Engineer: This site poses a mixed chemical problem. The target shows helices studded with acidic side chains, a few arginines and small nonpolar patches among them, and beside these a strand with exposed backbone. A binder has to answer charge, grease and bare backbone at once. The target is a RelE/ParE-family toxin from Shewanella, and the binder is a nanobody. Residues are numbered sequentially along each chain shown, not by an antibody scheme.

Target sequence: MIDLNTVISDVAIWTLEDIESFYTPYIGADRAADLTESLLRDTVSAIEEDPERYRFSARLADKGVRLRERITPDGQFTAIYDFDGETIEVLLFMSTKQDIESLLHRYMIVK
Starting nanobody: DVQLQASGGGSVQAGGSLRLSCVASQNLADFFWIGWYRQVPGSQRERVALIVKDTIHYAGSVEGRFTISRDNAKNSIYLQMNNLKPEDSAVYYCRASKGSAYWGQGTQVTVSS

Analyst: Keep in mind that structures and outcomes alike come from a structure prediction model, and no experiment has checked them.

Engineer: The starting design is the first incumbent. Take Trp33 in CDR1, with the edit W33H.

Analyst: This mutant is less likely to bind, by the model, so the incumbent stays. Trp33 packs against target Leu16, Thr36, Glu37 and Leu40. His33 keeps only Glu37, through packing and a hydrogen bond. Polar histidine probably covers the nonpolar part of this patch poorly.

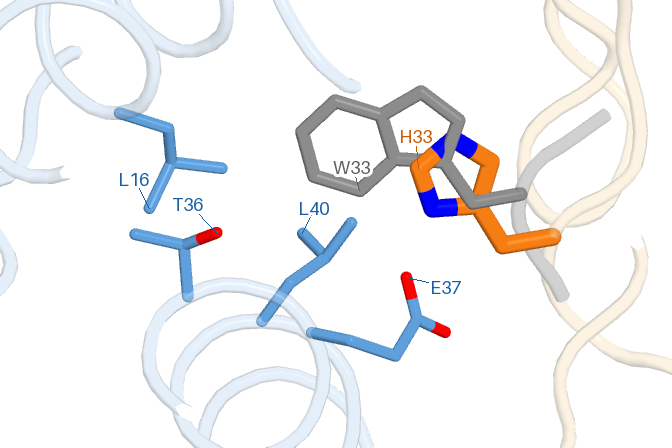
W33H, with the old side chain in gray, the new one in orange and target residues Leu16, Thr36, Glu37 and Leu40 in blue. The close-ups each come from a single predicted structure, whose polar contacts are dashed; the text goes by what most predictions agree on, which may be fewer bonds.

Engineer: Next, Thr55 in CDR2, with T55V.

Analyst: T55V is predicted to weaken binding, and it is dropped. The Thr55 side chain hydrogen-bonds to the backbone of target Ile8 and packs against that residue. Val55 only grazes Thr6 and Ile8, and binder Arg47 loses its salt bridge with target Glu17. The likely reason is that valine's side chain cannot hydrogen-bond to the strand.

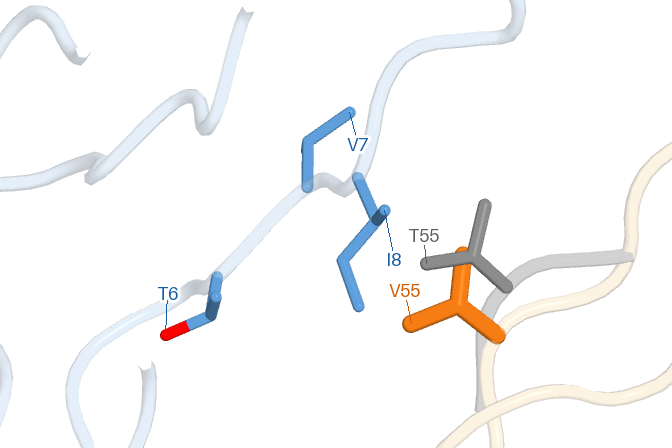
T55V beside target residues Thr6, Val7 and Ile8.

Engineer: Now a pair, W33M + G99R. The first is in CDR1, the second in CDR3.

Analyst: Predicted affinity increases, and this mutant becomes the incumbent. Met33 retains just the packing on target Glu37, while Arg99, like Gly99 before it, makes only loose contact, now near Arg41. The rest of CDR3 shifts more. Binder Arg95 swaps its salt bridge from target Glu20 to Glu37, Ser97 gains a hydrogen bond to Glu37, and Lys98 gains one from its backbone to Arg41. Val52's packing on Ile13 and Ala101's backbone hydrogen bond to Asp34 are lost. Closer engagement of Glu37 may explain the gain, but the two edits can't be separated.

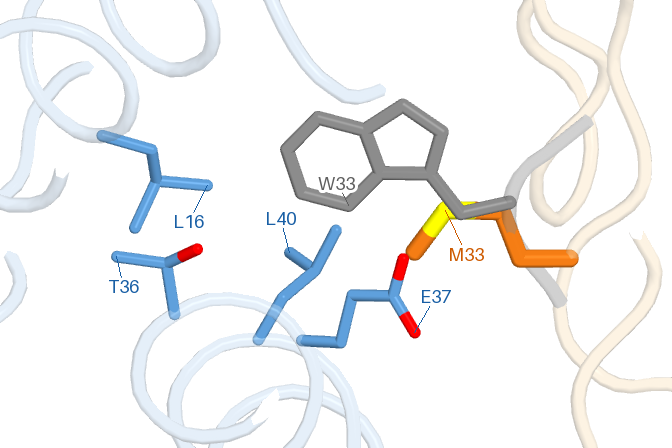
W33M beside target residues Leu16, Thr36, Glu37 and Leu40.

Engineer: On that incumbent, F32L + T55S, in CDR1 and CDR2.

Analyst: The model expects this mutant to be less likely to bind, and the incumbent holds. Phe32 packs on target Leu40, Arg41 and Val44; Leu32 gives up Val44. Ser55 keeps the side-chain hydrogen bond to the backbone of Ile8 but not the packing there. Both side chains shrink, so lost nonpolar cover is a plausible cause, though neither edit is isolated.

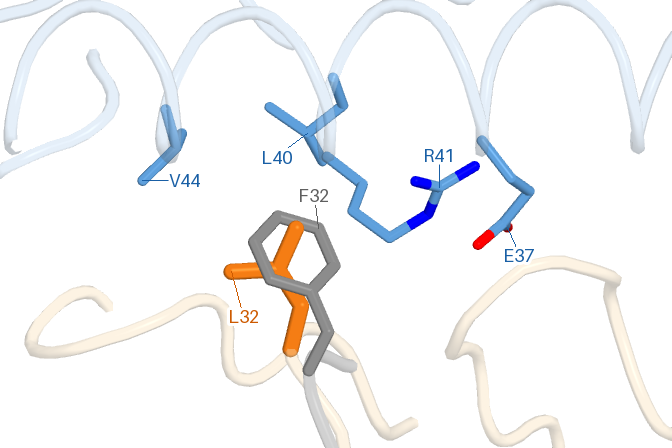
F32L beside target residues Glu37, Leu40, Arg41 and Val44.

Engineer: D54T + R99Q removes one negative and one positive charge, from CDR2 and CDR3.

Analyst: Predicted affinity stays about level, so the pair is not carried forward. Asp54 packs on target Asn5 and Thr6, and both its side chain and its backbone hydrogen-bond to the backbone of Thr6. Thr54 keeps the side-chain bond and adds one to Asn5. Gln99 sits as loosely near Arg41 as Arg99 does. Threonine is still polar, which may be enough beside this strand.

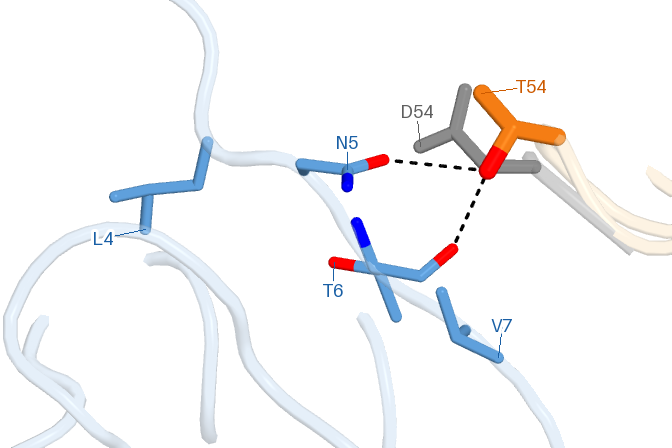
D54T beside target residues Leu4, Asn5, Thr6 and Val7.

Engineer: L28I + S100P, in CDR1 and CDR3?

Analyst: This mutant is more likely to bind, by the model, and it takes over as the incumbent. Neither position has a steady target contact before or after, so direct contacts don't explain the result. Elsewhere, binder Gln44 gains a hydrogen bond to target Ser21 and packing on Thr24, and Arg47 packs on Glu17. Phe32 loses Val44, and Met33 loses its packing on Glu37. Which edit matters is unknown.

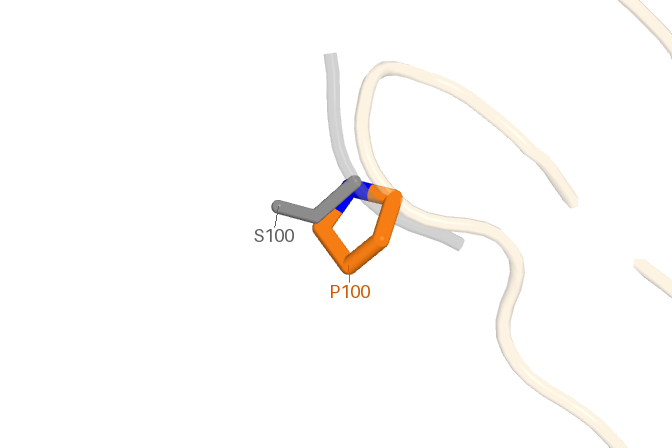
S100P, with no target residue close enough to be drawn.

Engineer: Two neighbors in CDR2 come next, V52Y + K53I.

Analyst: The pair is predicted to diminish binding severely, and it is rejected. In the incumbent, Val52 packs on target Ile8, while Lys53 packs on Val44 and forms a salt bridge with Glu48. For the mutant the model settles on no reliable placement, so its contacts can't be read. Isoleucine has no charge to offer Glu48, which probably hurts, but the bulkier Tyr52 may share the blame.

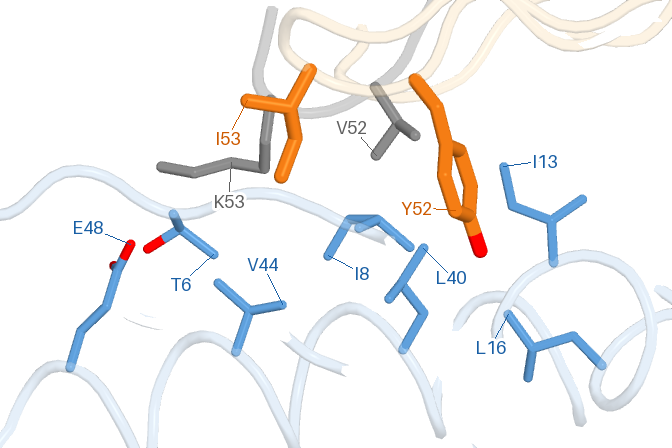
V52Y + K53I beside target residues Thr6, Ile8, Ile13, Leu16, Leu40, Val44 and Glu48.

Engineer: And R95N + R99L, which takes two arginines out of CDR3?

Analyst: Predicted affinity decreases sharply, and the incumbent is unchanged. Arg95 forms a salt bridge with target Glu37. Arg99 forms one with Asp42, while packing on Arg41 despite the like charge. Again the mutant has no trustworthy pose. Losing two positive charges opposite acids is the likely problem, with no way to divide it between them.

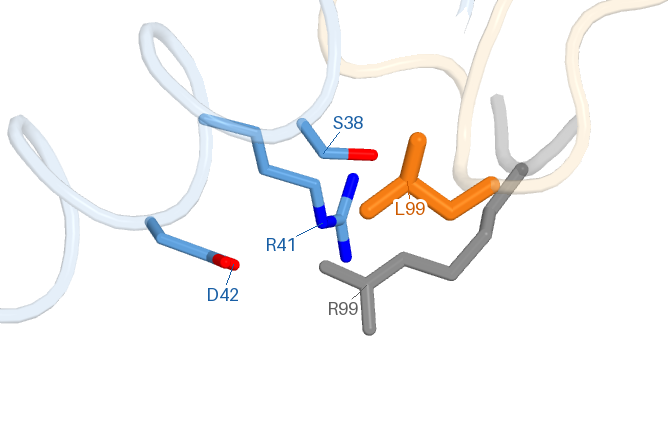
R99L beside target residues Ser38, Arg41 and Asp42.

Engineer: A single edit now, L50F, at the start of CDR2.

Analyst: It is predicted to weaken binding, so Leu50 stays. Leu50 only brushes target Ile13, whereas Phe50 packs on it. Phe32 also regains Val44, and Met33 regains Glu37. In exchange, Gln44 loses Ser21 and Thr24, and Arg47 loses its packing on Ile13. The larger ring may fill its own spot at its neighbors' expense.

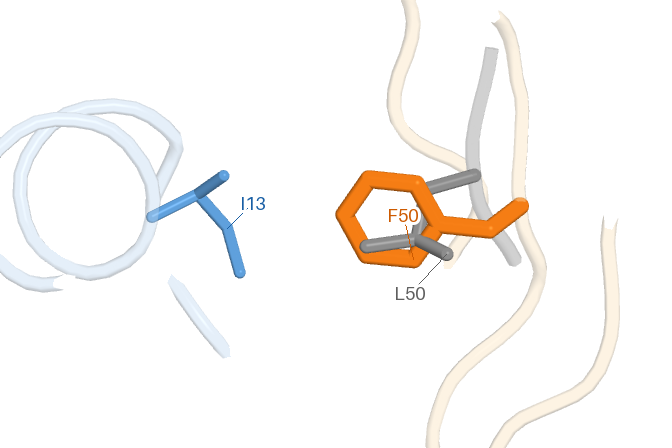
L50F beside target residue Ile13.

Engineer: M33L + A101G, in CDR1 and CDR3.

Analyst: The model sees essentially no change, and the incumbent remains. Met33 sits loosely by target Glu37 and Leu40; Leu33 packs on Glu37. Gly101, like Ala101, makes only slight contact. Arg95 gains a salt bridge with Asp34 and Ser97 a hydrogen bond to Arg41, while Val52 loses Ile8. Leucine and methionine are both nonpolar and similar in size, which fits the small effect.

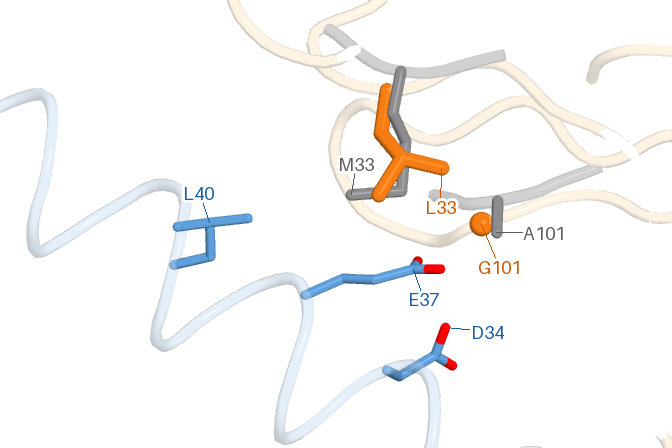
M33L + A101G beside target residues Asp34, Glu37 and Leu40.

Engineer: M33L again, this time paired with R95Y in CDR3: M33L + R95Y.

Analyst: This mutant is much less likely to bind, by the model, and goes no further. Arg95's salt bridge with target Glu37 is gone, and Tyr95 makes only faint contact there. Lys98 also loses its backbone hydrogen bond to Arg41, and Gln44 its packing on Thr24. M33L comes out neutral alongside A101G, so suspicion falls on the lost positive charge at 95, without proof.

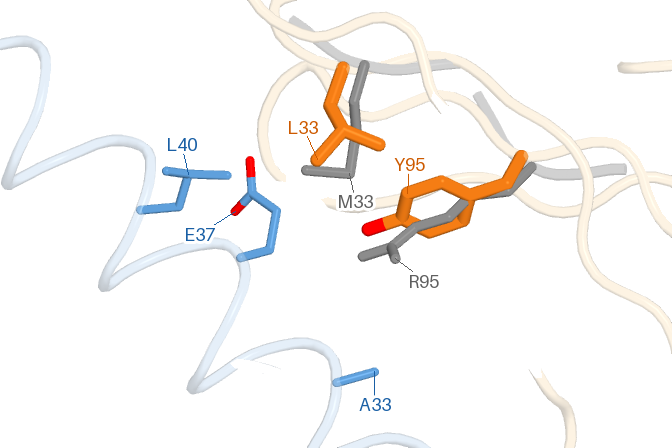
M33L + R95Y beside target residues Ala33, Glu37 and Leu40.

Engineer: F32M + S97Y, in CDR1 and CDR3?

Analyst: Binding is predicted to diminish greatly, and the incumbent stands. Met32 keeps target Leu40 and Arg41 and even adds Val44. Ser97's hydrogen bond to Glu37 gives way to packing by Tyr97. Arg95 gains a salt bridge with Glu20, but Arg45 loses one with Asp30, and Gln44 loses Ser21 and Thr24. Tyrosine's bulk in place of a small serine may disturb the fit, though F32M could contribute.

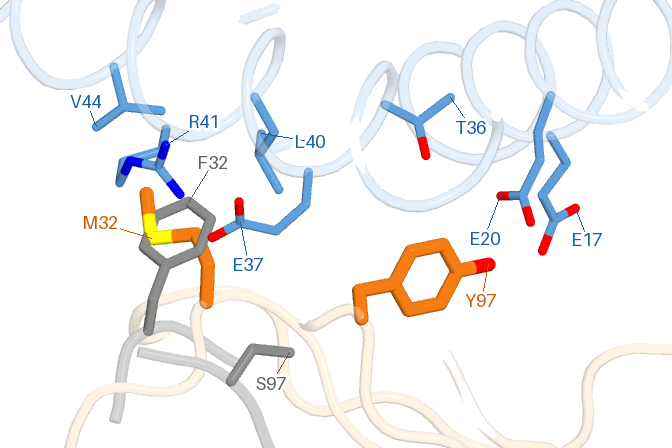
F32M + S97Y beside target residues Glu17, Glu20, Thr36, Glu37, Leu40, Arg41 and Val44.

Engineer: L50D + T55V, both in CDR2.

Analyst: Predicted affinity falls steeply, and the pair is discarded. Leu50 lies near target Ile13, and Thr55 in this incumbent packs on Val7. The mutant's pose is too uncertain to interpret. A negative charge beside nonpolar Ile13 is a likely penalty. T55V also scores worse alone, on an earlier incumbent, so both edits may count.

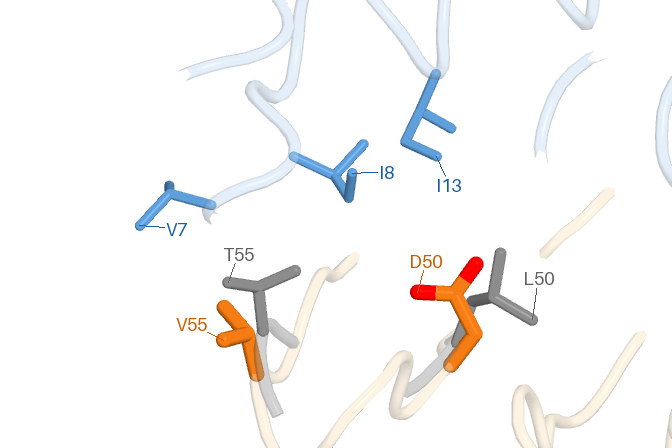
L50D + T55V, laid onto the earlier design's pose, beside target residues Val7, Ile8 and Ile13.

Engineer: F32Y adds just a hydroxyl to the CDR1 ring.

Analyst: Even so, it is predicted to weaken binding, and Phe32 is kept. Tyr32 still packs on target Leu40 and Arg41, and the only listed loss is Val52's packing on Ile8. The added polarity may suit this partly nonpolar patch less well.

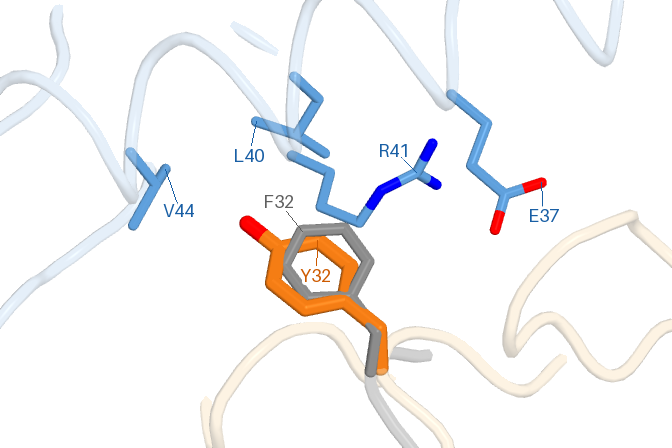
F32Y beside target residues Glu37, Leu40, Arg41 and Val44.

Engineer: F32N + S97G, at the same two positions as an earlier pair.

Analyst: By the model, this one is far less likely to bind, so nothing is carried forward. Asn32 merely touches target Arg41 and loses Leu40. Gly97 has no side chain to hydrogen-bond with Glu37. Arg45's salt bridge with Asp30 and Lys98's backbone hydrogen bond to Arg41 also vanish. A small polar residue probably can't replace the ring's nonpolar cover, but the edits are not separated.

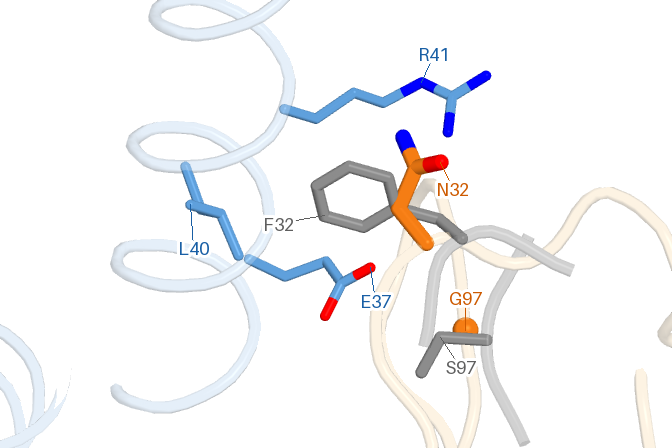
F32N + S97G beside target residues Glu37, Leu40 and Arg41.

Engineer: Back to position 55 in CDR2, with T55Q alone.

Analyst: T55Q is predicted to boost binding, and it becomes the incumbent. Thr55 only packs on target Val7. Gln55 keeps that and adds side-chain hydrogen bonds to the backbone of Thr6 and Ile8. Phe32 and Met33 now pack on Glu37, and Gln44 bonds to the backbone of Ser21, while His57 loses Ser9. The longer polar side chain probably reaches the strand better.

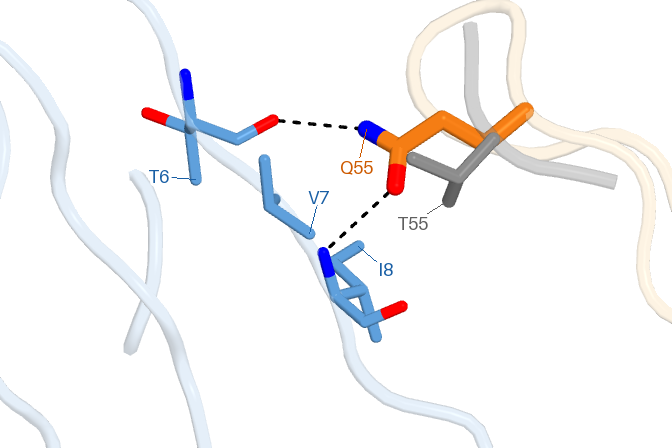
T55Q beside target residues Thr6, Val7 and Ile8.

Engineer: On that background, M33R + K53I, in CDR1 and CDR2.

Analyst: Predicted affinity drops heavily, and the incumbent stays. Arg33 forms salt bridges with target Glu20 and Glu37 and a hydrogen bond to Thr36, yet these don't rescue the mutant. Ile53 keeps the packing on Ile8 and Val44 but not Lys53's salt bridge with Glu48. Gln44 also loses Ser21. The missing charge at 53 is a reasonable suspect, unproven while M33R is present.

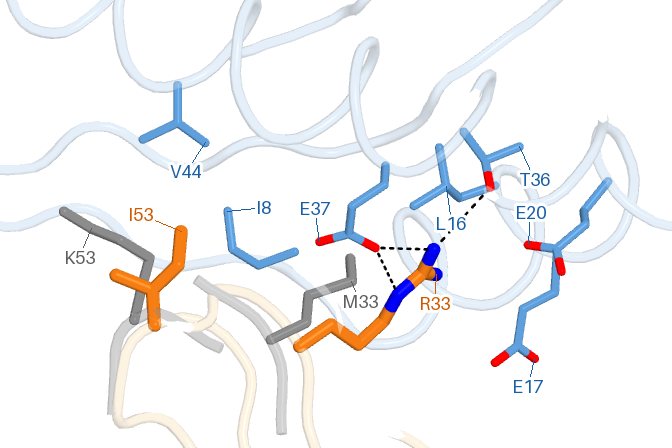
M33R + K53I beside target residues Ile8, Leu16, Glu17, Glu20, Thr36, Glu37 and Val44.

Engineer: L50I + P100K, in CDR2 and CDR3?

Analyst: The pair is predicted to weaken binding and is left out. Ile50 packs on target Ile13, which Leu50 only brushes. Pro100 lies loosely near Asp34, but Lys100 ends up near Arg41. Phe32 loses Glu37, and the backbone of Arg99 trades its hydrogen bond to Glu37 for one to Arg41. Like charges near Arg41 may be unfavorable, though L50I could also matter.

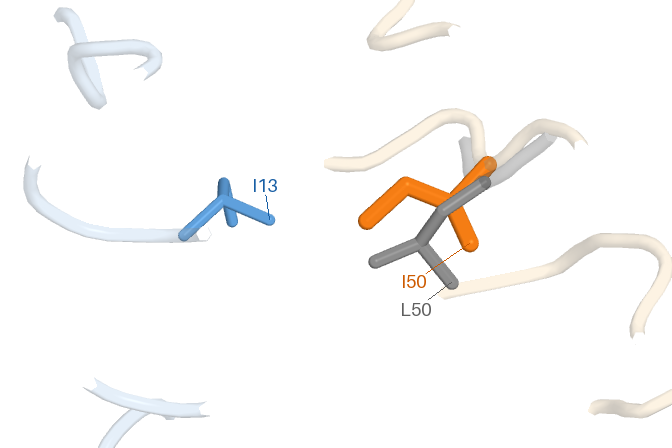
L50I beside target residue Ile13.

Engineer: The same positions with different residues: L50V + P100N.

Analyst: Predicted affinity decreases markedly, so the incumbent is retained. Val50 has no steady target contact, and Asn100 stays loosely near target Asp34. Arg99 loses both its salt bridge with Asp42 and its backbone hydrogen bond to Glu37. Valine's smaller side chain may leave Ile13 uncovered, but the pair hides each edit's share.

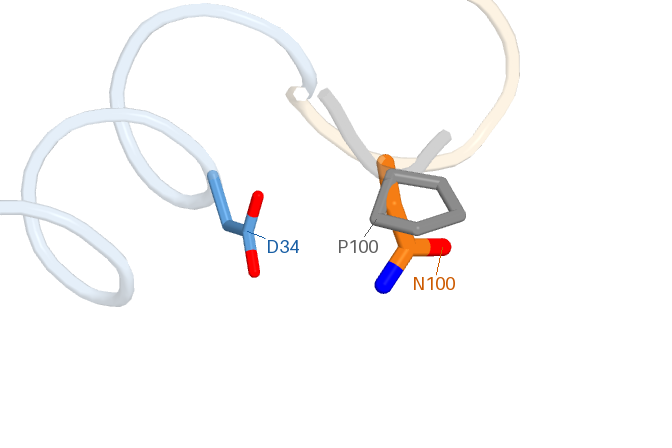
P100N beside target residue Asp34.

Engineer: Which sequence does that leave as the overall best?

Analyst: The T55Q mutant, which also carries W33M + G99R and L28I + S100P. It is predicted to bind far better than the starting design, with a confident modelled interface.

Final nanobody: DVQLQASGGGSVQAGGSLRLSCVASQNIADFFMIGWYRQVPGSQRERVALIVKDQIHYAGSVEGRFTISRDNAKNSIYLQMNNLKPEDSAVYYCRASKRPAYWGQGTQVTVSS

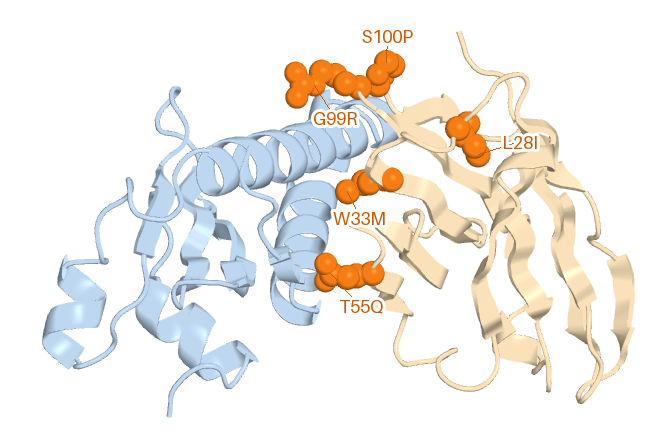
The whole final complex, with the target in pale blue, the binder in pale orange and the side chains that differ from the start as orange spheres.

Engineer: So what does this target want from a binder?

Analyst: The predictions favor a nonpolar aromatic at 32: Phe32 packs on target Glu37, Leu40 and Arg41, and every replacement scores worse, including F32Y alone. At 33 they favor a nonpolar side chain such as methionine, with leucine about equal in one pair; histidine does worse alone, and arginine does in a pair. Position 55 wants a side chain long and polar enough to hydrogen-bond to the backbone of Thr6 and Ile8, as glutamine does; avoid valine.

Positive charge appears useful opposite the acids: Lys53 with Glu48, Arg95 with Glu37 and Arg99 with Asp42. These lessons rest on paired edits, and R99Q is tolerated in one pair on an earlier incumbent. Keep Leu50, since bulkier phenylalanine does worse alone and the other replacements do worse in pairs. Small, hydrogen-bonding Ser97 and Pro100 also look worth keeping, with the same doubt about pairs. Gln44, Arg45 and His57 support the modelled interface through Ser21, Asp30, and Ile8 and Asp10, but no edit tests them.